# Tuning a nanobody against Colicin D

This site on Colicin D mixes exposed hydrophobic side chains with many acidic ones, spread over helices and a neighbouring loop. A binder has to cover the nonpolar surface while leaving each nearby charge either a partner or access to water.

Target sequence: MSQKLLTFARSFINGEISAEDFADPYQMLWKTEGENGDSLKDNDQDSEKCSTIFCLADQFNPDNDREKDEFDADELKARVRAVLDNE

Starting nanobody (VHH): EVQLVESGGGLVQPGGSLRLSCAASGFKSFKRRMSWVRQAPGKGLEWVADIFRNGTYIYYVDSVKGRFTISRDNAKKSLYLQMNSLRAEDTAVYYCARIRFLGFGSFEILHRGQGTLVTVSS

The two are predicted to dock like this:
Amino acid sequence: MSQKLLTFARSFINGEISAEDFADPYQMLWKTEGENGDSLKDNDQDSEKCSTIFCLADQFNPDNDREKDEFDADELKARVRAVLDNE
Amino acid sequence: EVQLVESGGGLVQPGGSLRLSCAASGFKSFKRRMSWVRQAPGKGLEWVADIFRNGTYIYYVDSVKGRFTISRDNAKKSLYLQMNSLRAEDTAVYYCARIRFLGFGSFEILHRGQGTLVTVSS
């Protein structure tokens, strides 16, 4: 679970996919993997990173009517990179 | 200030239908993943359905698949739940909500309305 999600997030920050192609599918994958009853909590740090990235993706707004607490693509990328690079 | 107001609940017989509505205000943009959650009498909150910002991804708890349909109208900042083939176990207060999933089947309510009561009884 966590490695698939982290790999997906790495592809986004590496520029392989756009924020628009990352944000909703990431949230979808996170939710689907969690709901399957997978109890892979053997790495709590990776699980926490995935959950944090879920919340960041939920704050992504690609349009020009972003609220104060929403991110454009550049801001989302910067925040996801910070999570992934934080040991 | 974000406000969500649910409506459309009522008393119906098993096999009946209801359509719930949710009017949102206080969002600058309604382009957010939105959810319906419900609380049966004496029970905890249960996630029912999600719809993503563009309506492209839609998900349901297994017990309502094929019977409930979530939809949205972003221009009207509105969320809907069409409930068909209702059963007694669907009796609950239904909330329009923005939630955060915490993993392992749990979630946190970020915003919700006052709820609308749906009673399915003979």
């Amino acid at each position: 679970m966590s490695q698939k999600l982290l790999t997906f997030a790495r592809s986004f920050i590496n520029g392989e996919i756009s924020a628009e192609d990352f944000a909703d599918p990431y949230q979808m994958l996170w939710k689907t993997e969690g709901e399957n009853g997978d109890s892979l909590k053997d790495n709590d740090q990776d699980s926490e990173k995935c959950s944090t990235i879920f919340c960041l993706a939920d704050q992504f707004n690609p349009d020009n009517d972003r609220e104060k607490d929403e991110f454009d693509a550049d801001e989302l990328k910067a925040r996801v990179r910070a999570v992934l690079d934080n040991e | 200030e974000v406000q969500l107001v649910e409506s459309g609940g009522g008393l119906v017989q098993p096999g009946g239908s209801l359509r719930l509505s949710c009017a949102a205000s206080g969002f600058k943009s309604f382009k957010r993943r939105m959810s319906w959650v419900r609380q049966a009498p004496g029970k905890g909150l249960e996630w029912v359905a999600d719809i993503f910002r563009n309506g492209t991804y839609i998900y349901y708890v297994d017990s309502v698949k094929g019977r409930f349909t979530i939809s949205r109208d972003n221009a009207k900042k509105s969320l809907y739940l069409q409930m068909n083939s209702l059963r007694a176990e669907d009796t609950a207060v239904y909330y329009c909500a923005r939630i955060r999933f915490l993993g392992f089947g749990s979630f946190e309510i970020l915003h919700r309305g006052q709820g609308t009561l749906v009673t399915v009884s003979s």

Nothing here is measured in a laboratory: the structures are predicted, and each effect is judged from a computed assessment of the interface. Residues are numbered sequentially along each chain, not by an antibody scheme. All mutations are in the nanobody, and each mutant is built on and compared with the current lead, initially the starting design.

## F52->G + Y57->F

The CDR2 mutant F52->G + Y57->F is predicted to bind more weakly. In the current lead, F52 rests against target D24 and Q27, and Y57 against target D24 and P25. Glycine removes one ring, and phenylalanine strips the hydroxyl from the other. The mutant has no reliable docked structure, and the two effects cannot be separated.

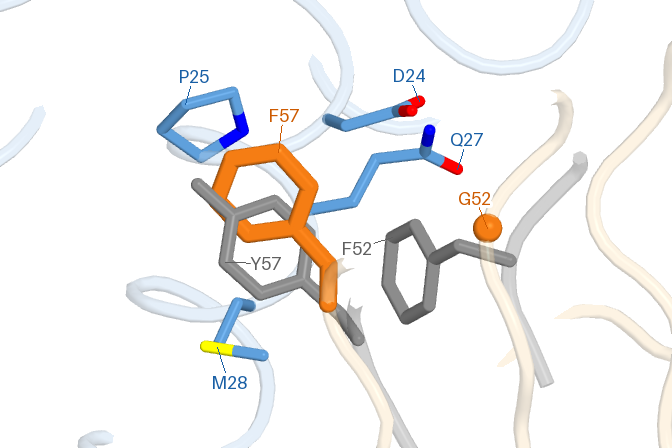
F52->G + Y57->F, with old side chains in gray, new ones in orange, and target D24, P25, Q27 and M28 in blue. Dashes in these pictures mark polar contacts in a single prediction; the text follows the consensus of the predictions, so the two can differ.

## Y57->H

Y57->H gives a predicted loss. Histidine offers a smaller, more polar ring, which may suit the surface at target D24 and P25 less well than tyrosine does. The mutant's placement is too uncertain to confirm this.

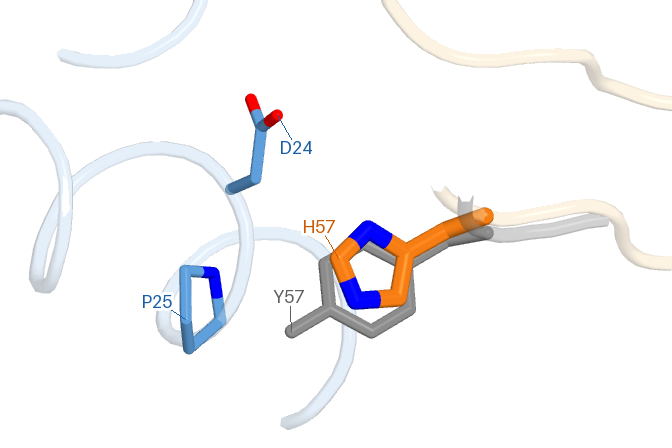
Y57->H beside target D24 and P25.

## T56->S + S106->D

With T56->S + S106->D, the modelled interface deteriorates. Neither T56 in CDR2 nor S106 in CDR3 consistently touches the target, and the mutant cannot be placed with confidence, so contacts do not explain the result.

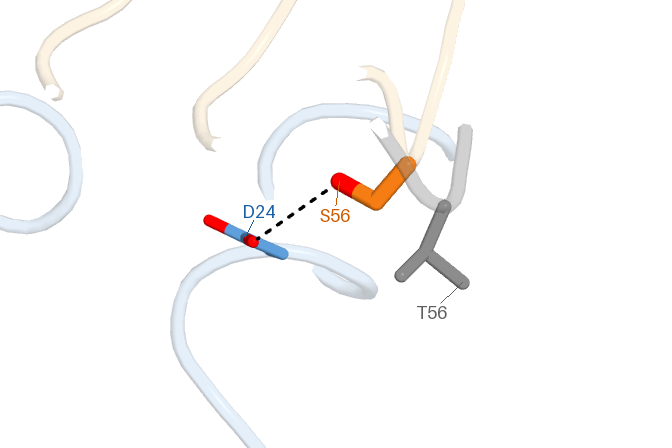
T56->S near target D24.

## F101->D

F101->D leaves predicted binding about the same and is not kept. The CDR3 phenylalanine lies against target W30, K31 and F54. Aspartate retains the contact with target F54 and forms a salt bridge to target K31, although binder R33 now sits near that same positive charge. Charge pairing plausibly makes up for the lost aromatic packing.

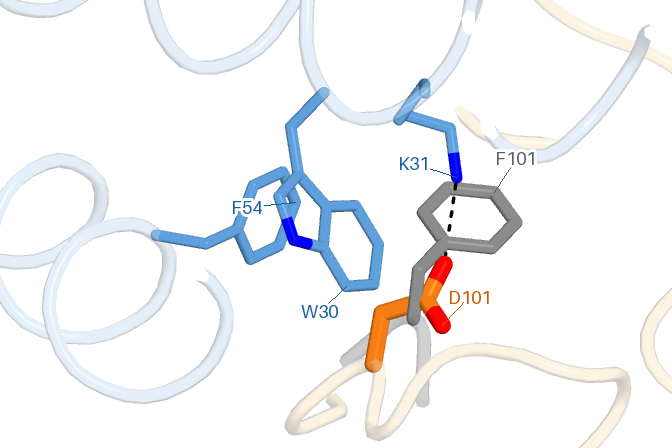
F101->D among target W30, K31 and F54.

## R53->S

R53->S is predicted to weaken binding. This CDR2 arginine forms a salt bridge with target D24 and a hydrogen bond to the backbone of target F60. Serine is probably too short to span that distance, though no dependable model of its contacts emerges.

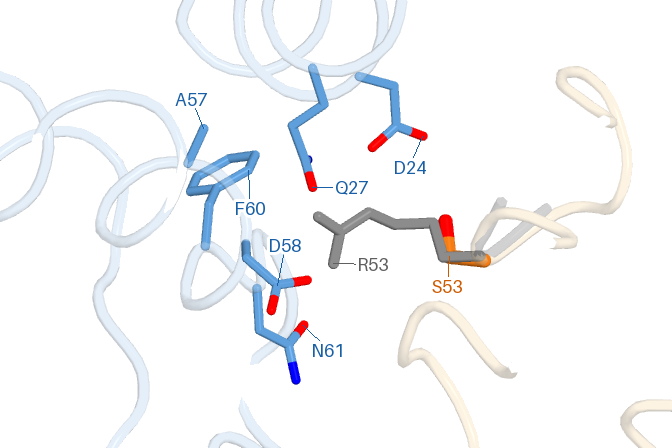
R53->S with target D24, Q27, D58 and F60.

## G103->S

G103->S is predicted to bind more tightly, and this mutant becomes the current lead. The CDR3 glycine only grazes target W30, and serine adds just a light touch on target S51.

More changes elsewhere. Binder K31 gains a salt bridge to target D65, binder R33 meets target D58, and the backbone of binder L102 hydrogen-bonds to target S51, while binder Y57 leaves target P25. Serine is less flexible than glycine, so it may act by shaping the loop.

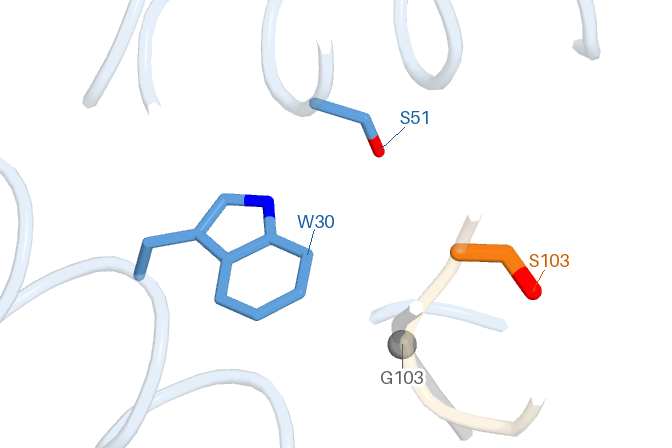
G103->S beside target W30 and S51.

## N54->T + F101->Q

N54->T + F101->Q brings a predicted gain, and both mutations are carried forward. Glutamine preserves the packing against target W30 and F54 and adds a hydrogen bond to target K31, a reasonable match for a patch of two rings and an amine. In CDR2, threonine brushes target D24, where asparagine has no stable contact.

Binder K31 and R53 also gain packing on the target loop, while a few other contacts disappear, including the hydrogen bond to target S51. Neither mutation can be credited alone.

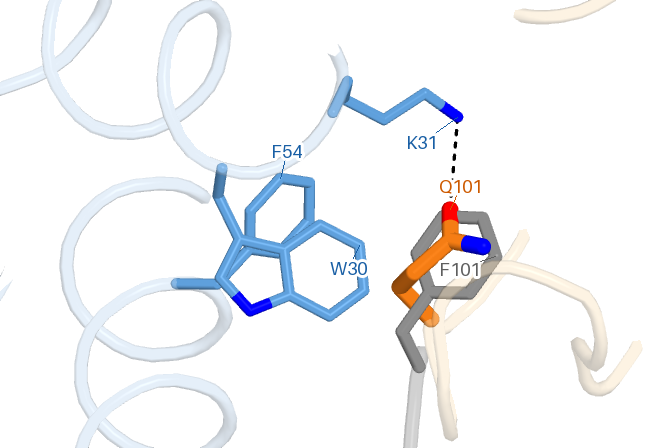
F101->Q among target W30, K31 and F54.

## Y59->I + L102->Y

Predicted binding holds steady with Y59->I + L102->Y, so the current lead stays. Binder Y59 covers target M28, K31 and E35 and hydrogen-bonds to the glutamate, whereas isoleucine reaches only the lysine. In CDR3, the new tyrosine meets target C55, where leucine has no regular partner. These changes may offset each other.

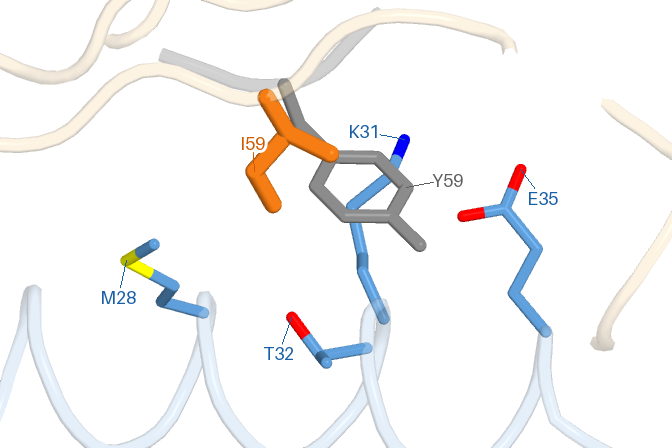
Y59->I with target M28, K31, T32 and E35.

## Q101->E

Q101->E makes no clear predicted difference and is not adopted. Packing against target W30 and F54 persists, and the hydrogen bond to target K31 becomes a salt bridge. A charged group costs more to remove from water, which may cancel the added attraction.

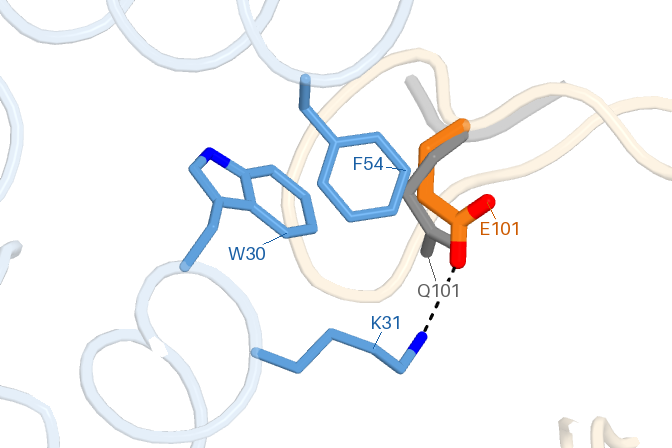
Q101->E among target W30, K31 and F54.

## T54->R

The modelled interface deteriorates with T54->R. Threonine lightly touches target D24, but arginine finds no lasting partner. Binder K28 also loses its packing on target D65, and binder R32 its hydrogen bond to the backbone of target D58. Placing a positive charge near an acid seems insufficient when the geometry does not pair them.

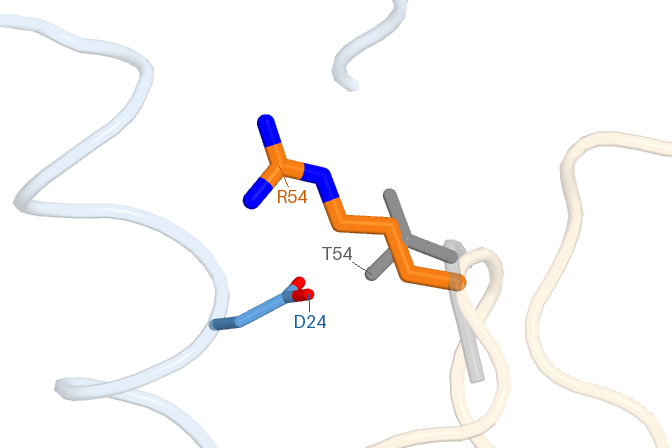
T54->R near target D24.

## R100->S

R100->S is neutral in the prediction and is not kept. Neither the current lead's arginine nor the serine holds a steady target contact, which suggests that this CDR3 side chain contributes little directly.

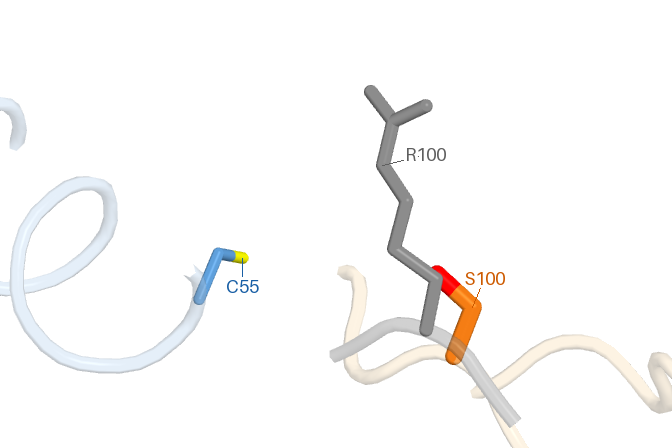
R100->S near target C55.

## F27->R + R32->Y

The CDR1 mutant F27->R + R32->Y is predicted to bind about as well as the current lead, which stays. Binder R32 forms salt bridges with target D69 and E70, while tyrosine merely skims target D58 and E70. However, the new R27 pairs with those same acids, target D69 and E70, replacing a phenylalanine that hardly reaches target E67. The acidic loop appears to accept a positive charge from either position.

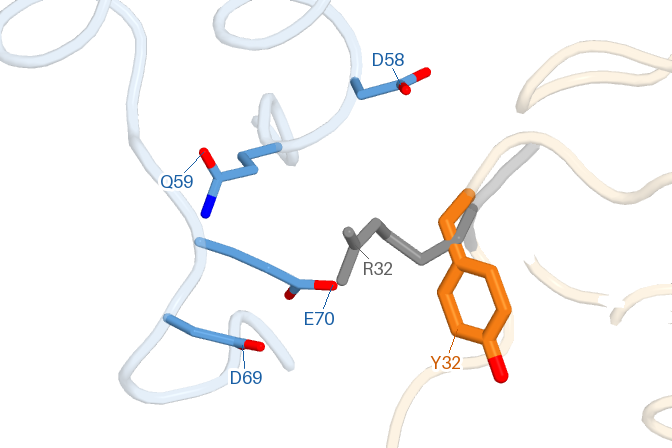
R32->Y with target D58, Q59, D69 and E70.

## F52->L + F104->G

F52->L + F104->G produces a predicted loss. Leucine keeps target D24 and Q27 but no longer reaches target M28. In CDR3, glycine gives up all of the phenylalanine's packing against target K31, G34 and E35. Reduced coverage of the helical surface is a likely cause, though each mutation's share is unknown.

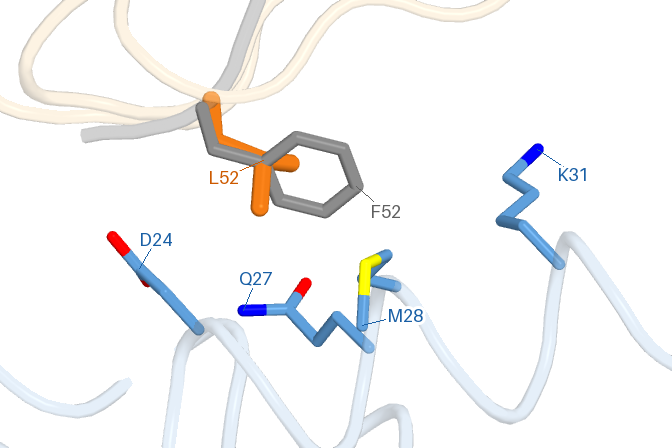
F52->L with target D24, Q27, M28 and K31.

## F52->W

With F52->W, predicted binding is essentially unchanged, and phenylalanine is retained. Tryptophan covers target D24, Q27 and M28 as before, extends to target K31 and hydrogen-bonds to target Q27. Meanwhile, binder R32 loses its bond to the backbone of target D58. There seems to be room for a larger ring, but no net reward.

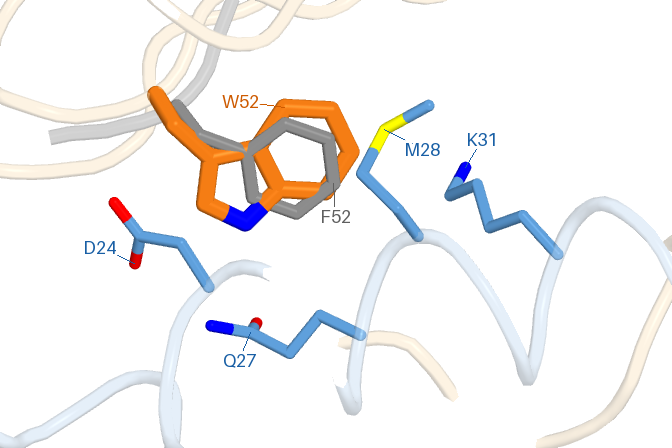
F52->W with target D24, Q27, M28 and K31.

## R33->T + F52->Y

R33->T + F52->Y is predicted to bind far more weakly. In CDR1, R33 packs against target F54 and D58 and forms a salt bridge with the latter, whereas threonine offers only hydrogen bonds to that aspartate. Tyrosine bonds to the backbone of target Q27 but loses target D24 and M28, and binder Y59 loses its hydrogen bond to target E35. Thinner packing at both mutated positions may explain the large drop.

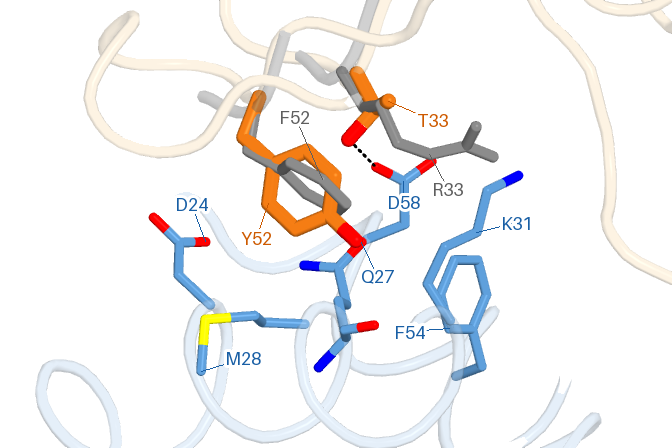
R33->T + F52->Y with target D24, Q27, M28, F54 and D58.

## R33->Q + I58->K

The modelled interface improves with R33->Q + I58->K, making this mutant the current lead. Glutamine gives up the salt bridge to target D58 but bonds to it through its own backbone, still rests on target F54, and removes a positive charge from beside target K31. In CDR2, lysine only grazes target M28, as isoleucine does.

Nearby, binder K28 and S29 gain hydrogen bonds to the target loop, and binder R32 settles against target D58. Relief of repulsion is a plausible explanation, but the lysine could also help on this acidic target.

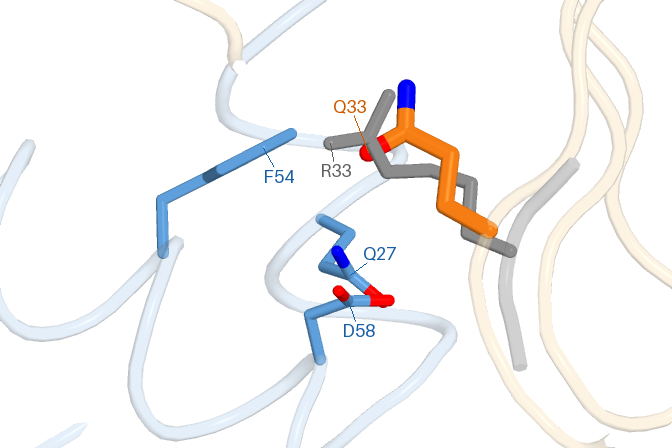
R33->Q with target Q27, F54 and D58.

## K31->Y + R53->Y

K31->Y + R53->Y causes a large predicted loss. Binder K31 forms salt bridges with target D63 and D65, and tyrosine replaces them with a hydrogen bond to target D63. Binder Y53 still lies against target F60 and P62 but lacks arginine's bond to the backbone of target F60. Removing two positive charges beside an acidic loop is probably costly, even when rings fill the space.

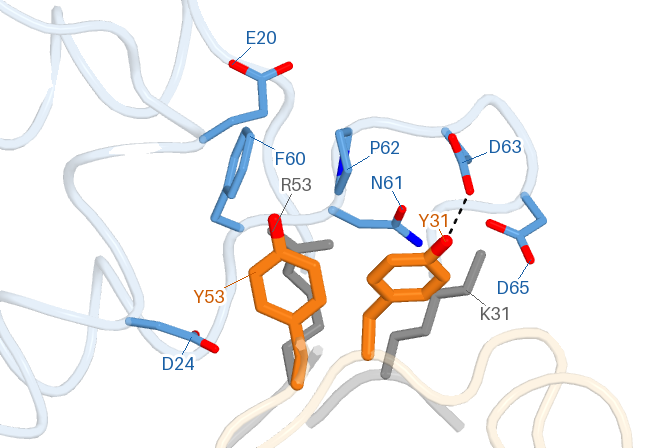
K31->Y + R53->Y with target D24, F60, P62, D63 and D65.

## R53->N

R53->N is predicted to bind more weakly. Asparagine finds hydrogen bonds to target Q27 and the backbone of target D58, but forfeits arginine's contacts with target F60 and P62. The new bonds apparently do not replace the long side chain's reach and charge.

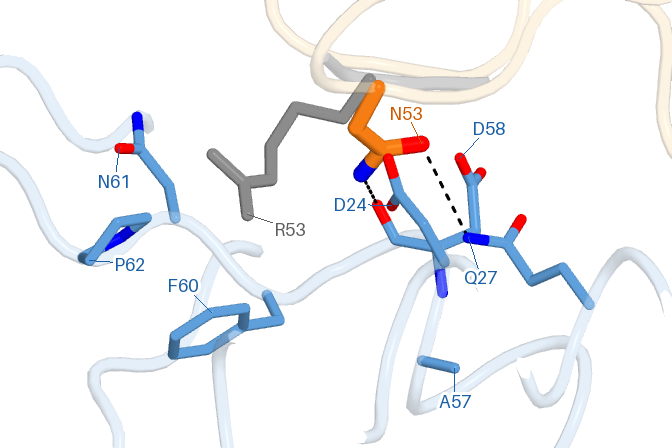
R53->N with target D24, Q27, D58, F60 and P62.

## R53->S + S106->G

With R53->S + S106->G, the modelled interface deteriorates sharply. The arginine that lies along target F60 and P62 is gone, and no trustworthy binding geometry emerges. This agrees with the earlier loss for R53->S alone. Binder S106 has no consistent target contact, so any added effect of glycine remains unexplained.

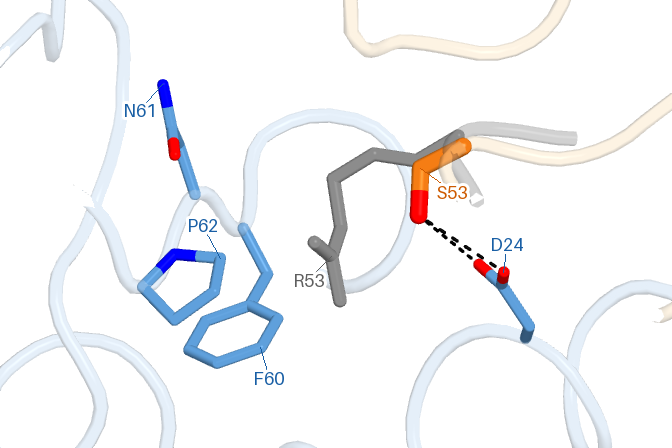
R53->S with target D24, F60, N61 and P62.

## The resulting design

The best design in the series carries R33->Q + N54->T + I58->K + F101->Q + G103->S. It is predicted to bind far more tightly than the start, with a confidently modelled interface.

Final sequence: EVQLVESGGGLVQPGGSLRLSCAASGFKSFKRQMSWVRQAPGKGLEWVADIFRTGTYKYYVDSVKGRFTISRDNAKKSLYLQMNSLRAEDTAVYYCARIRQLSFGSFEILHRGQGTLVTVSS

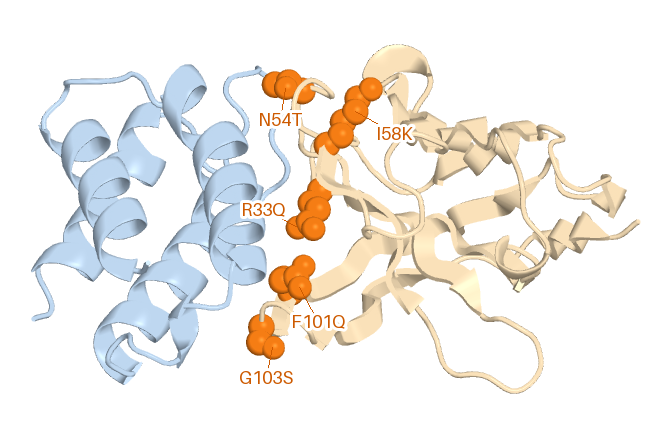
The whole complex, with the target in pale blue, the binder in pale orange and side chains that differ from the start as orange spheres.

## What this target wants from a binder

The predictions favor positive side chains facing the acidic loop. Binder K31 pairs with target D63 and D65, and binder R32 with target D58, D69 and E70, although arginine at binder position 27 may take over part of that role. At binder position 53, arginine reaches the backbone of target F60, and every mutant replacing it fares worse.

Over the helices, the predictions favor aromatic coverage from binder F52, Y57 and F104, supported by Y59, with tryptophan tolerated at position 52. Beside target K31, binder position 101 accepts glutamine or glutamate, which combine packing with a polar partner for the lysine. Neutral Q33 and small, polar T54 and S103 complete the favored binder, though only the serine's benefit is isolated.

The changes to avoid, according to the predictions, are removing positive charge near the acidic loop without replacing it, shrinking the binder's rings at 52 and 104 together, combining T33 with Y52, and placing histidine at 57 or arginine at 54.